# Antibody variants against a plasmid stabilization system protein

Target, a plasmid stabilization system protein: MTNLILSSSFKRSFKALIKRKPDFKQKIESKLRLLADDPYNPILRTHKLKGKLSGAWACTVEYDCRIVFCFEQNQETLEEEINLIDIGTHDEVY

Starting antibody Fv: VH: QITLKESGPTLVKPTQTLTLTCSFSGFSLSTPNVGVGWIRQPPGKALEWLALITSDDHKNHTTSLKTRLTISKDTSKNQVVLTMTNMDPVDTATYYCARSYLPPGPRDYAFDIWGQGTTVTVSS VL: ELVLTQPPSVSAAPGQKVTISCSGSSSDMGVLDVSWYQQLPGTAPKLLIYDDDKRASGIPDRFSGSKSGTSATLGITGLQTGDEADYYCGTKDFIKFIWVFGGGTELTVL

Predicted starting complex, target first:
């Protein structure tokens, strides 16, 4: 499994999302498990972002909800990690 | 009316494999977002989570014991089985199984119903 | 790996209030859900609080939970001698897919 890292921006967006949509908590966990196992799993619909979000990627939680992330390398272990940047609806993250 | 009960040997020798069975009633592992976990407690010490298996067959193990632990389920028998290899005297503990499912819905992750525990002594 | 730190012991007189802290070693704790368990002498643990601040079924409202930053707190008001027990916090790290318990706190009612 690839290590997932929570950014400050992701933590803020996650808390806000769960407050207004608490039933999404388990759905998000399920997608994070898939992301850690294989970020290219077809269920995730993982794709590169462009423009101001260039260098980031997105995957689908449900309907219009997205997780935005980057691939990064751990400087101590040299292993690839996934840095979780943001989560929300299309309008909230783009 | 939900119950869980641990069964298995109460005495094992060092290097032997421990197999514990959790038999439960009043719920099923066919229900989404339900899991059964194993937690141990050495005499006079803190709770230590060991492993959990979910209704959708996800398995997780505590990092320090991952290579020694195996967890499986038999949904038709309402059983979860924990196997722990290469037992050592430091593994002497009370072993609990517990349900990971919390009202008011399957979205919450806490151990809401516990078995009574079974004490396992590892001694030559 | 996330470590949950609790005071080893706390005490208060009958009728008083006590709080038990649970401090996380990582800021990730701010997005994790904390649960609290009571273990009476010689018995299995019993769920008191889940989802940071929600009482389990049958738990009286003198038990309360809260979380701020990297620290969670169990509050017990109107202490009774029957509250003498060990208390554990716990959480699921949903990004590492592991469960963690605190070291436990022994409550003595004087």
């Amino acid at each position: 499994m690839t290590n997932l890292i929570l950014s400050s921006s992701f933590k803020r967006s996650f808390k806000a999302l769960i407050k207004r949509k608490p039933d999404f908590k388990q759905k998000i966990e399920s997608k994070l498990r898939l992301l850690a196992d294989d970020p290219y799993n077809p269920i995730l619909r993982t794709h590169k972002l462009k423009g101001k979000l260039s260098g980031a990627w997105a995957c689908t939680v449900e309907y219009d909800c997205r997780i935005v992330f980057c691939f990064e390398q751990n400087q101590e272990t040299l292993e690839e990690e996934i840095n979780l940047i943001d989560i929300g609806t299309h309008d909230e993250v783009y | 009316q939900i119950t869980l009960k641990e069964s298995g040997p109460t005495l094992v020798k060092p290097t032997q494999t421990l197999t514990l069975t959790c038999s439960f009633s009043g719920f099923s592992l066919s229900t989404p977002n339900v899991g059964v976990g194993w937690i141990r407690q050495p005499p006079g010490k803190a709770l230590e989570w060991l492993a959990l298996i979910t209704s959708d067959d996800h398995k997780n193990h505590t990092t320090s014991l991952k290579t020694r632990l195996t967890i499986s389920k038999d949904t038709s028998k309402n059983q979860v089985v924990l196997t722990m290899t290469n037992m050592d005297p430091v593994d002497t503990a009370t072993y609990y199984c517990a349900r990971s499912y919390l009202p008011p819905g399957p979205r919450d992750y806490a151990f809401d119903i516990w078995g009574q525990g079974t004490t396992v002594t590892v001694s030559s | 790996e996330l470590v949950l730190t609790q005071p080893p012991s706390v005490s208060a007189a009958p009728g008083q209030k006590v709080t038990i802290s649970c401090s996380g070693s990582s800021s990730d704790m701010g997005v994790l859900d904390v649960s609290w368990y009571q273990q009476l002498p010689g018995t299995a643990p019993k769920l008191l609080i889940y989802d940071d601040d929600k009482r389990a079924s049958g738990i009286p409202d003198r038990f309360s939970g809260s979380k701020s930053g990297t620290s969670a707190t169990l509050g017990i008001t109107g202490l009774q001698t029957g509250d003498e027990a060990d208390y554990y916090c716990g959480t699921k790290d949903f990004i590492k897919f592991i469960w963690v318990f605190g070291g436990g706190t022994e409550l003595t009612v004087l």

The site is mostly helical and rich in positive charge, with Lys11, Lys15, Lys25 and Arg33 alongside polar Gln26 and acidic Glu29. Phe14, Leu32 and Ala36 offer nonpolar surface, as do Leu4 and Leu6 on a strand and Met1 in a loop.

Binder residues carry H: (heavy chain) or L: (light chain), and target residues have no prefix. Numbering is sequential along each chain. All structures and outcomes here are model predictions, untested by experiment. Each round modifies the incumbent, the best design so far.

## Round 1

Problem: H:Tyr109 grazes Glu29, L:Asp51 forms a salt bridge with Lys25, and L:Phe94 rests against Phe14, Glu29 and Leu32. Is combining H:Y109K, L:D51T and L:F94M an upgrade?

Solution: No, a predicted downgrade, with no reliable pose. Losing a salt bridge and an aromatic contact could both matter, but the three changes cannot be separated.

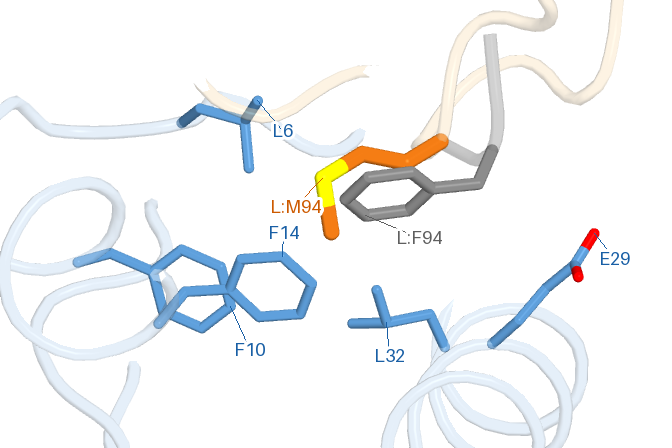
L:F94M near Phe14, Glu29 and Leu32, with the old side chain gray, the new one orange and target residues blue. Only one of the repeated predictions is pictured each time, with dashes for its possible hydrogen bonds; a bond that most other predictions lack is treated as absent in the text.

## Round 2

Problem: L:Phe97, in CDR-L3, lies against Met1, Arg33 and Ala36. With L:F97H, is binding tightened or loosened?

Solution: Loosened, by the look of the prediction. The complex cannot be placed confidently, but the smaller, more polar histidine probably suits this patch less well.

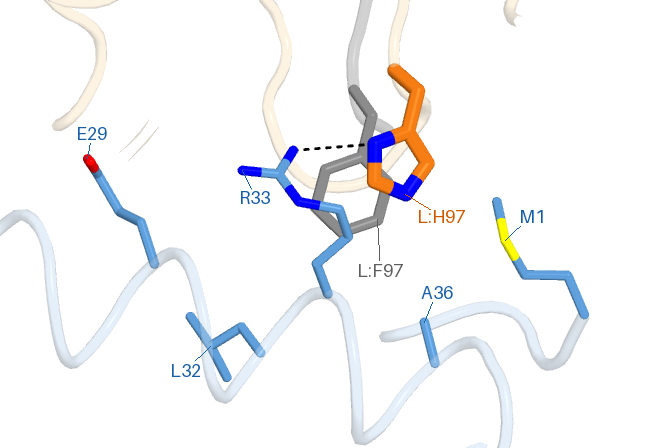
L:F97H with Met1, Leu32, Arg33 and Ala36.

## Round 3

Problem: L:Ser27, in CDR-L1, hydrogen-bonds to Lys11. Can L:S27Q be regarded as beneficial for engaging the target?

Solution: No, it is predicted to be detrimental. No dependable pose emerges; glutamine may be too long to preserve serine's hydrogen bond.

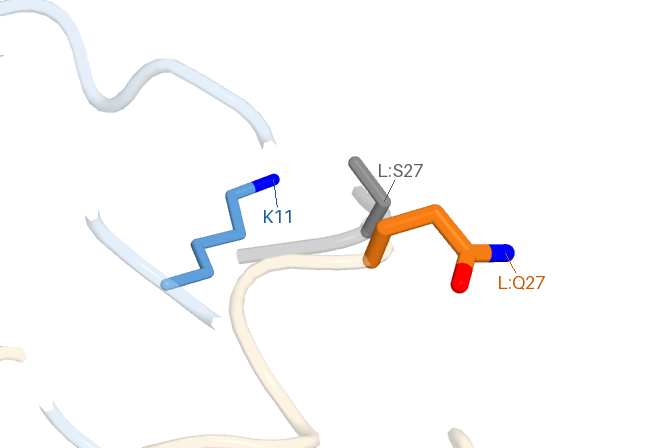
L:S27Q beside Lys11.

## Round 4

Problem: L:Ile95, in CDR-L3, contacts the strand residues Leu4 and Leu6. Would the L:I95Y variant bind better or worse than the incumbent?

Solution: Worse, the model predicts. Its contacts are uncertain, though a bulky ring could crowd the strand.

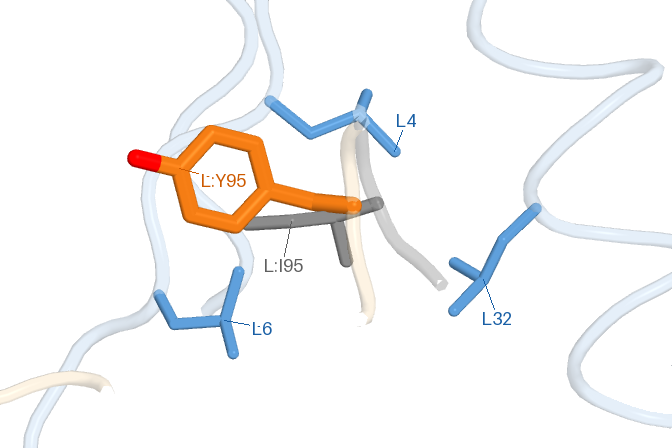
L:I95Y among Leu4, Leu6 and Leu32.

## Round 5

Problem: L:Gly30, in CDR-L1, just brushes Lys15. Is it correct to say that the L:G30E variant outperforms the incumbent?

Solution: Correct; its predicted binding is far better, and it becomes the incumbent. The glutamate only skims Lys11 and Lys15, so direct contacts hardly explain the gain. Longer-range attraction to these lysines is a plausible cause.

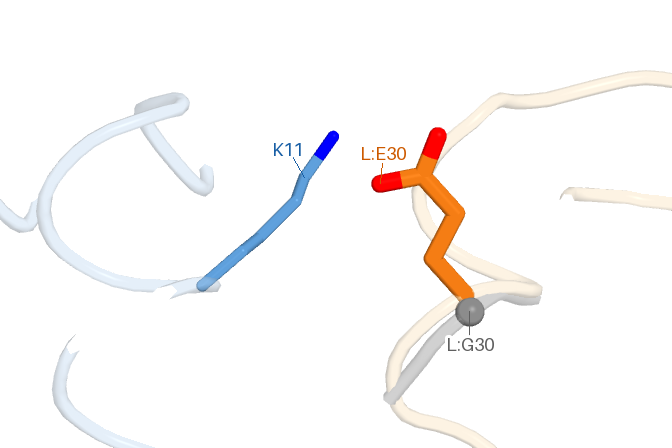
L:G30E beside Lys11.

## Round 6

Problem: L:Val31 nestles against Lys11, Phe14 and Lys15. Is L:V31A an upgrade?

Solution: No, a large predicted downgrade, without a trustworthy pose. Alanine lacks valine's branches and probably leaves this helical surface poorly covered.

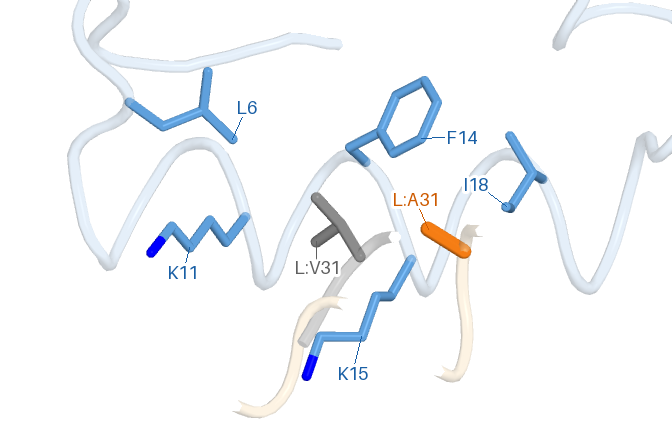
L:V31A with Lys11, Phe14, Lys15 and Ile18.

## Round 7

Problem: H:Asn60 hydrogen-bonds to Arg33, L:Asp28 touches Leu6 and pairs with Lys11, and L:Ile95 meets Leu4 and Leu6. With H:N60D, L:D28F and L:I95E, is binding tightened or loosened?

Solution: Greatly loosened, according to the model, which settles on no pose. Removing a salt bridge and placing charge among leucines are both suspects, though neither is tested alone.

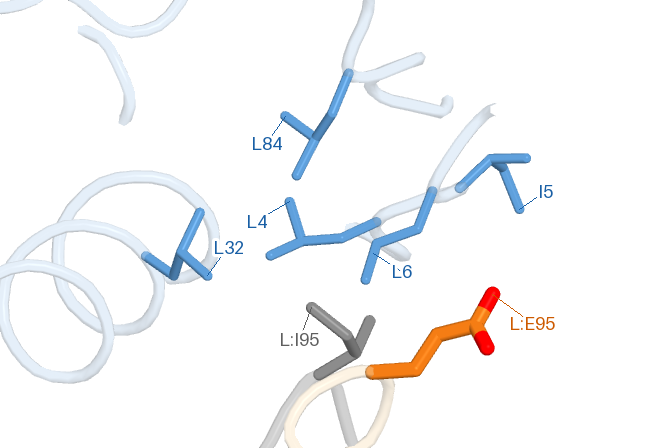
L:I95E near Leu4, Ile5, Leu6 and Leu32.

## Round 8

Problem: L:Asp28 contacts Leu6 and forms a salt bridge with Lys11, L:Asp33 forms another with Lys25, and L:Phe97 covers Met1, Leu32 and Arg33. Can L:D28I, L:D33L and L:F97L together be regarded as beneficial?

Solution: No, they are computed to be highly detrimental. The geometry is unresolved, but giving up two acids facing lysines, plus an aromatic ring, plausibly accounts for the loss.

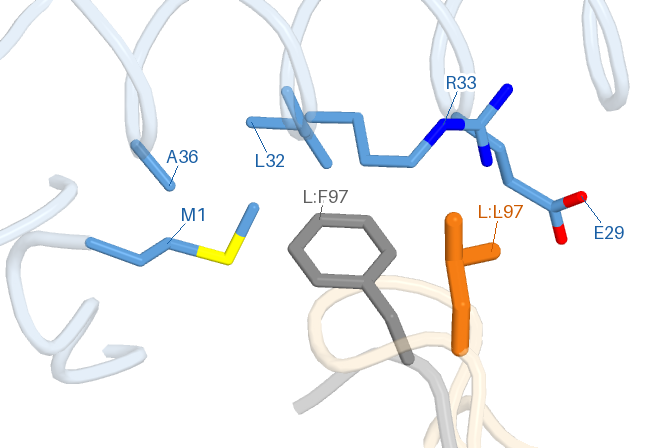
L:F97L with Met1, Leu32, Arg33 and Ala36.

## Round 9

Problem: L:Phe97 sits against Met1, Leu32 and Arg33. Would the L:F97R variant bind better or worse than the incumbent?

Solution: Far worse, by prediction, and with no credible pose. Arginine likely sacrifices nonpolar packing while bringing positive charge close to Arg33.

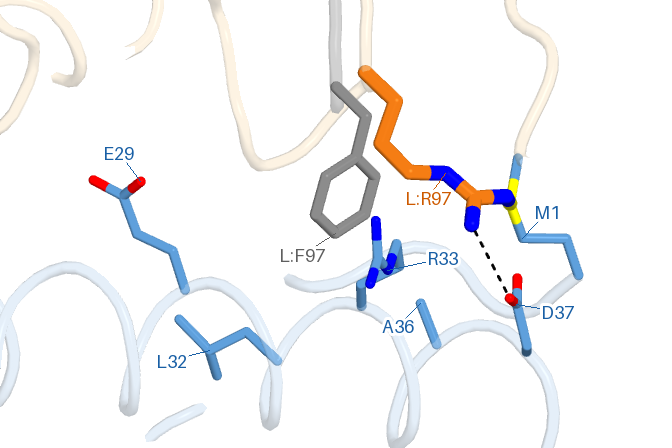
L:F97R near Met1, Leu32, Arg33 and Asp37.

## Round 10

Problem: In CDR-H3, H:Gly105 grazes Pro22 and H:Asp108 lies near the like-charged Glu29, which forms a salt bridge with L:Lys92. Is it correct that the variant with H:G105Y, H:D108W and L:K92E outperforms the incumbent?

Solution: Incorrect; it is predicted to underperform badly and cannot be positioned reliably. Charge reversal could turn attraction to Glu29 into repulsion, and the two large rings may not fit. The blame cannot be apportioned.

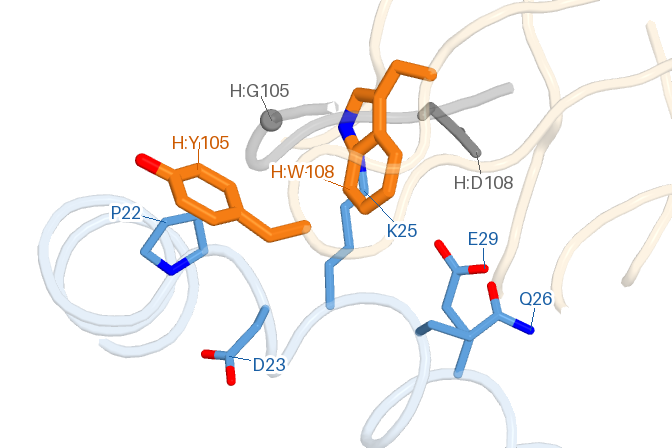
H:G105Y and H:D108W, laid onto the earlier design's pose, near Pro22, Lys25, Gln26 and Glu29.

## Round 11

Problem: L:Glu30 lightly touches Lys11 and Lys15. Is L:E30Q an upgrade?

Solution: No, a modelled downgrade. Glutamine keeps both light contacts, while elsewhere L:Phe97 gains Ala36 and H:Leu102 loses Gln26. Because glutamine resembles glutamate in size but is neutral, the comparison suggests that charge matters here.

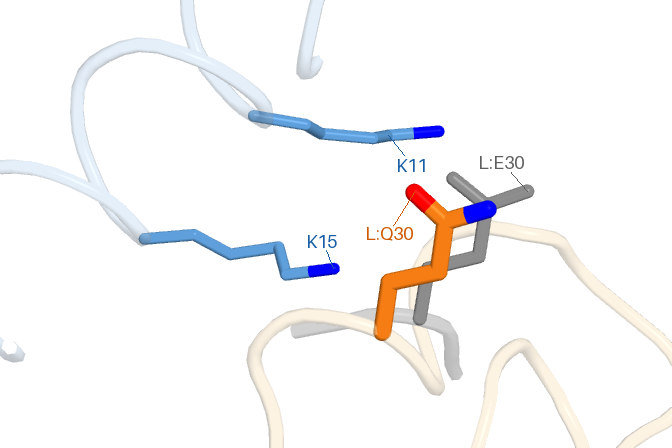
L:E30Q beside Lys11 and Lys15.

## Round 12

Problem: H:Pro106 rests on Pro22, L:Val31 on Lys11, Phe14 and Lys15, and L:Ile95 on Leu4 and Leu6. With H:P106G, L:V31L and L:I95A, is binding tightened or loosened?

Solution: Greatly tightened, by the look of the model, and all three changes enter the incumbent. H:Gly106 makes no persistent contact, and L:Ala95 keeps only Leu6. L:Leu31 retains valine's partners, adding Phe10 and a backbone hydrogen bond to Lys25.

Elsewhere, Gln26 loses packing with H:Asn33 but gains a backbone hydrogen bond with H:Arg107 and a hydrogen bond with H:Asp108. L:Glu30 now forms a salt bridge with Lys15. Flexible glycine and small alanine may let the loops settle more favorably, though no single change can claim the credit.

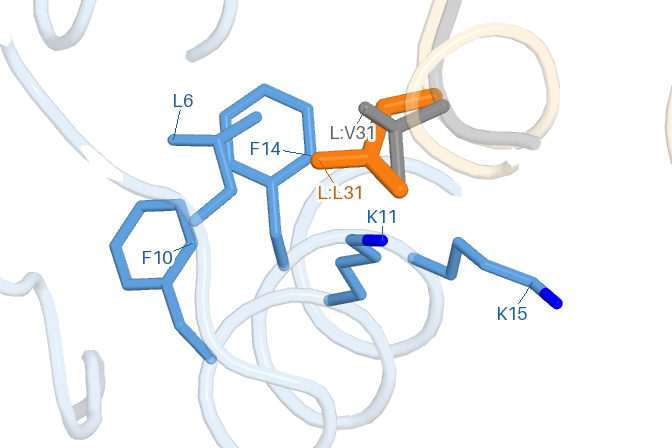
L:V31L with Phe10, Lys11, Phe14 and Lys15.

## Round 13

Problem: L:Lys92 hydrogen-bonds to Gln26 and pairs with Glu29, L:Lys96 brushes Leu4, and L:Phe97 spans Met1, Leu4, Leu32, Arg33 and Ala36. Can L:K92Y, L:K96R and L:F97Y together be regarded as beneficial?

Solution: No, the prediction is strongly detrimental, with no convincing pose. Removing Glu29's charged partner or adding a hydroxyl to a largely nonpolar patch might be responsible.

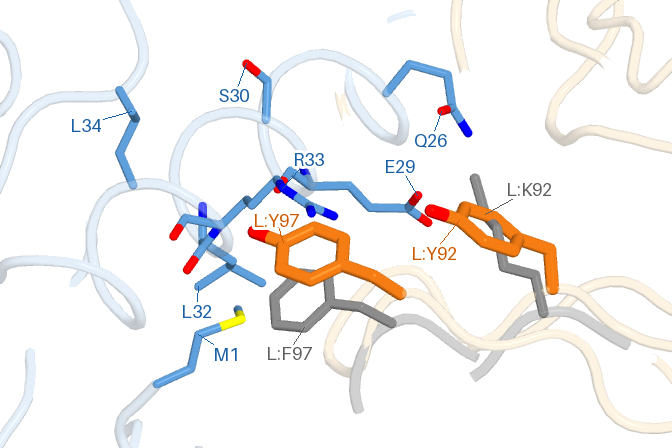
L:F97Y and L:K92Y, laid onto the earlier design's pose, near Met1, Gln26, Glu29, Leu32 and Arg33.

## Round 14

Problem: L:Phe97 contacts Met1, Leu4, Leu32, Arg33 and Ala36. Would the L:F97I variant bind better or worse than the incumbent?

Solution: Far worse, as computed. Isoleucine merely grazes Arg33. L:Asp28 and L:Ala95 lose Leu6, and L:Phe94 loses its packing against Lys25 while L:Asp33 gains some. Hydrophobicity alone seems insufficient without the ring's reach and flat shape.

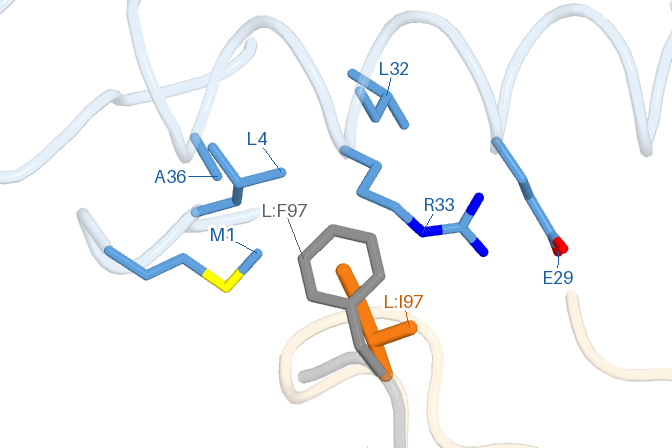
L:F97I with Met1, Leu4, Leu32, Arg33 and Ala36.

## Round 15

Problem: L:Leu31 touches Phe10, Lys11, Phe14 and Lys15 and has a backbone hydrogen bond to Lys25. Is it correct that the L:L31V variant outperforms the incumbent?

Solution: Correct; it is predicted to bind better and becomes the incumbent. Valine keeps only Lys11, Phe14 and Lys15, so the contacts do not explain the gain, although its compact shape may fit more comfortably. This implies that the improvement in round 12 comes from H:P106G, L:I95A or both.

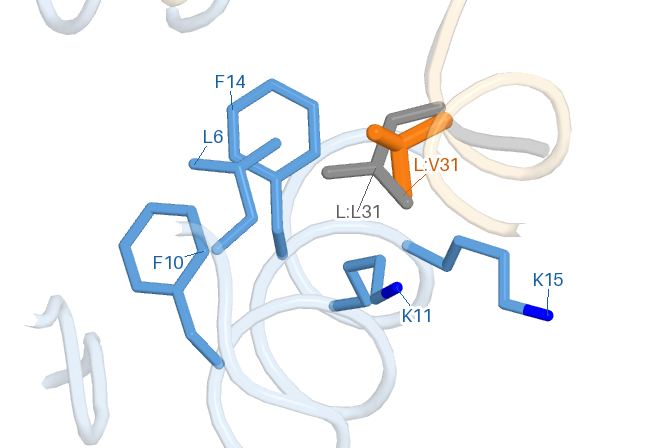
L:L31V with Phe10, Lys11, Phe14 and Lys15.

## Round 16

Problem: H:His58, in CDR-H2, leans on Arg33. Is H:H58Q an upgrade?

Solution: No, more of a predicted sidegrade, so the incumbent stays. Glutamine also lies against Arg33, suggesting that this contact does not require a ring.

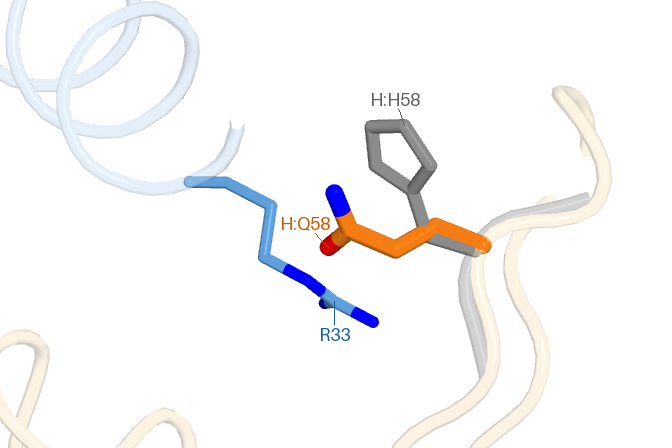
H:H58Q beside Arg33.

## Round 17

Problem: H:His58 contacts Arg33, H:Tyr109 contacts Gln26, and L:Val31 meets Lys11, Phe14 and Lys15. With H:H58E, H:Y109S and L:V31Y, is binding tightened or loosened?

Solution: Much loosened, the model indicates. H:Glu58 keeps the packing and adds a salt bridge to Arg33, but H:Ser109 scarcely reaches Gln26 and L:Tyr31 retains only Lys11. The hydrogen bonds from H:Arg107 and H:Asp108 to Gln26 disappear, as does the contact between L:Asp28 and Leu6. These losses apparently outweigh the new charge pair.

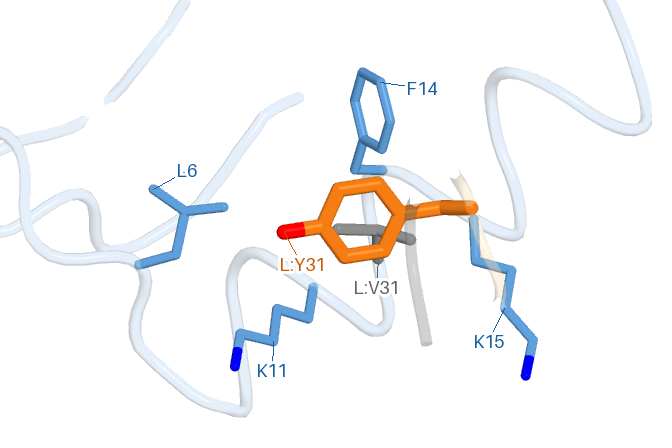
L:V31Y with Leu6, Lys11, Phe14 and Lys15.

## The resulting design

The best design overall is the variant from round 15: VH: QITLKESGPTLVKPTQTLTLTCSFSGFSLSTPNVGVGWIRQPPGKALEWLALITSDDHKNHTTSLKTRLTISKDTSKNQVVLTMTNMDPVDTATYYCARSYLPPGGRDYAFDIWGQGTTVTVSS VL: ELVLTQPPSVSAAPGQKVTISCSGSSSDMEVLDVSWYQQLPGTAPKLLIYDDDKRASGIPDRFSGSKSGTSATLGITGLQTGDEADYYCGTKDFAKFIWVFGGGTELTVL

It differs from the start by H:P106G, L:G30E and L:I95A. It is predicted to bind far better, and its interface is modelled with confidence.

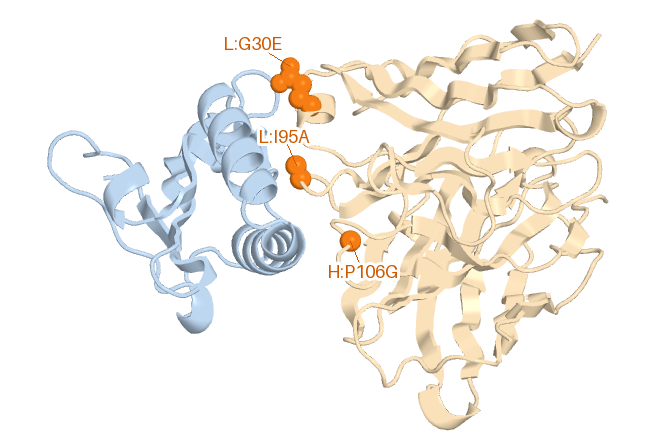
The whole final complex, with the target pale blue, the binder pale orange and side chains that differ from the start as orange spheres.

## What this target wants

The predictions favor acids facing the target's lysines: L:Asp28 at Lys11, L:Glu30 at Lys15, and L:Asp33 and H:Asp108 at Lys25. L:Lys92 supplies the opposite charge for Glu29. Of these, only L:Glu30 is tested alone, and it beats both glycine and glutamine.

For packing, they favor specific shapes. L:Phe97 outranks histidine, arginine and isoleucine, while L:Val31 outranks both smaller alanine and larger leucine. L:Phe94 covers the surface around Phe14 and Leu32. Small residues at H:Gly106 and L:Ala95 are favored as a pair, perhaps because they let CDR-H3 hydrogen-bond to Gln26. Short, polar L:Ser27 suits Lys11. At Arg33, H:Asn60 provides a hydrogen bond, and H:His58 can give way to glutamine.

The predictions argue against stripping out salt bridges, replacing the ring of L:Phe97, resizing L:Val31 or putting a bulky ring in place of L:Ala95. An added contact is worth having only if the rest of the modelled interface still fits.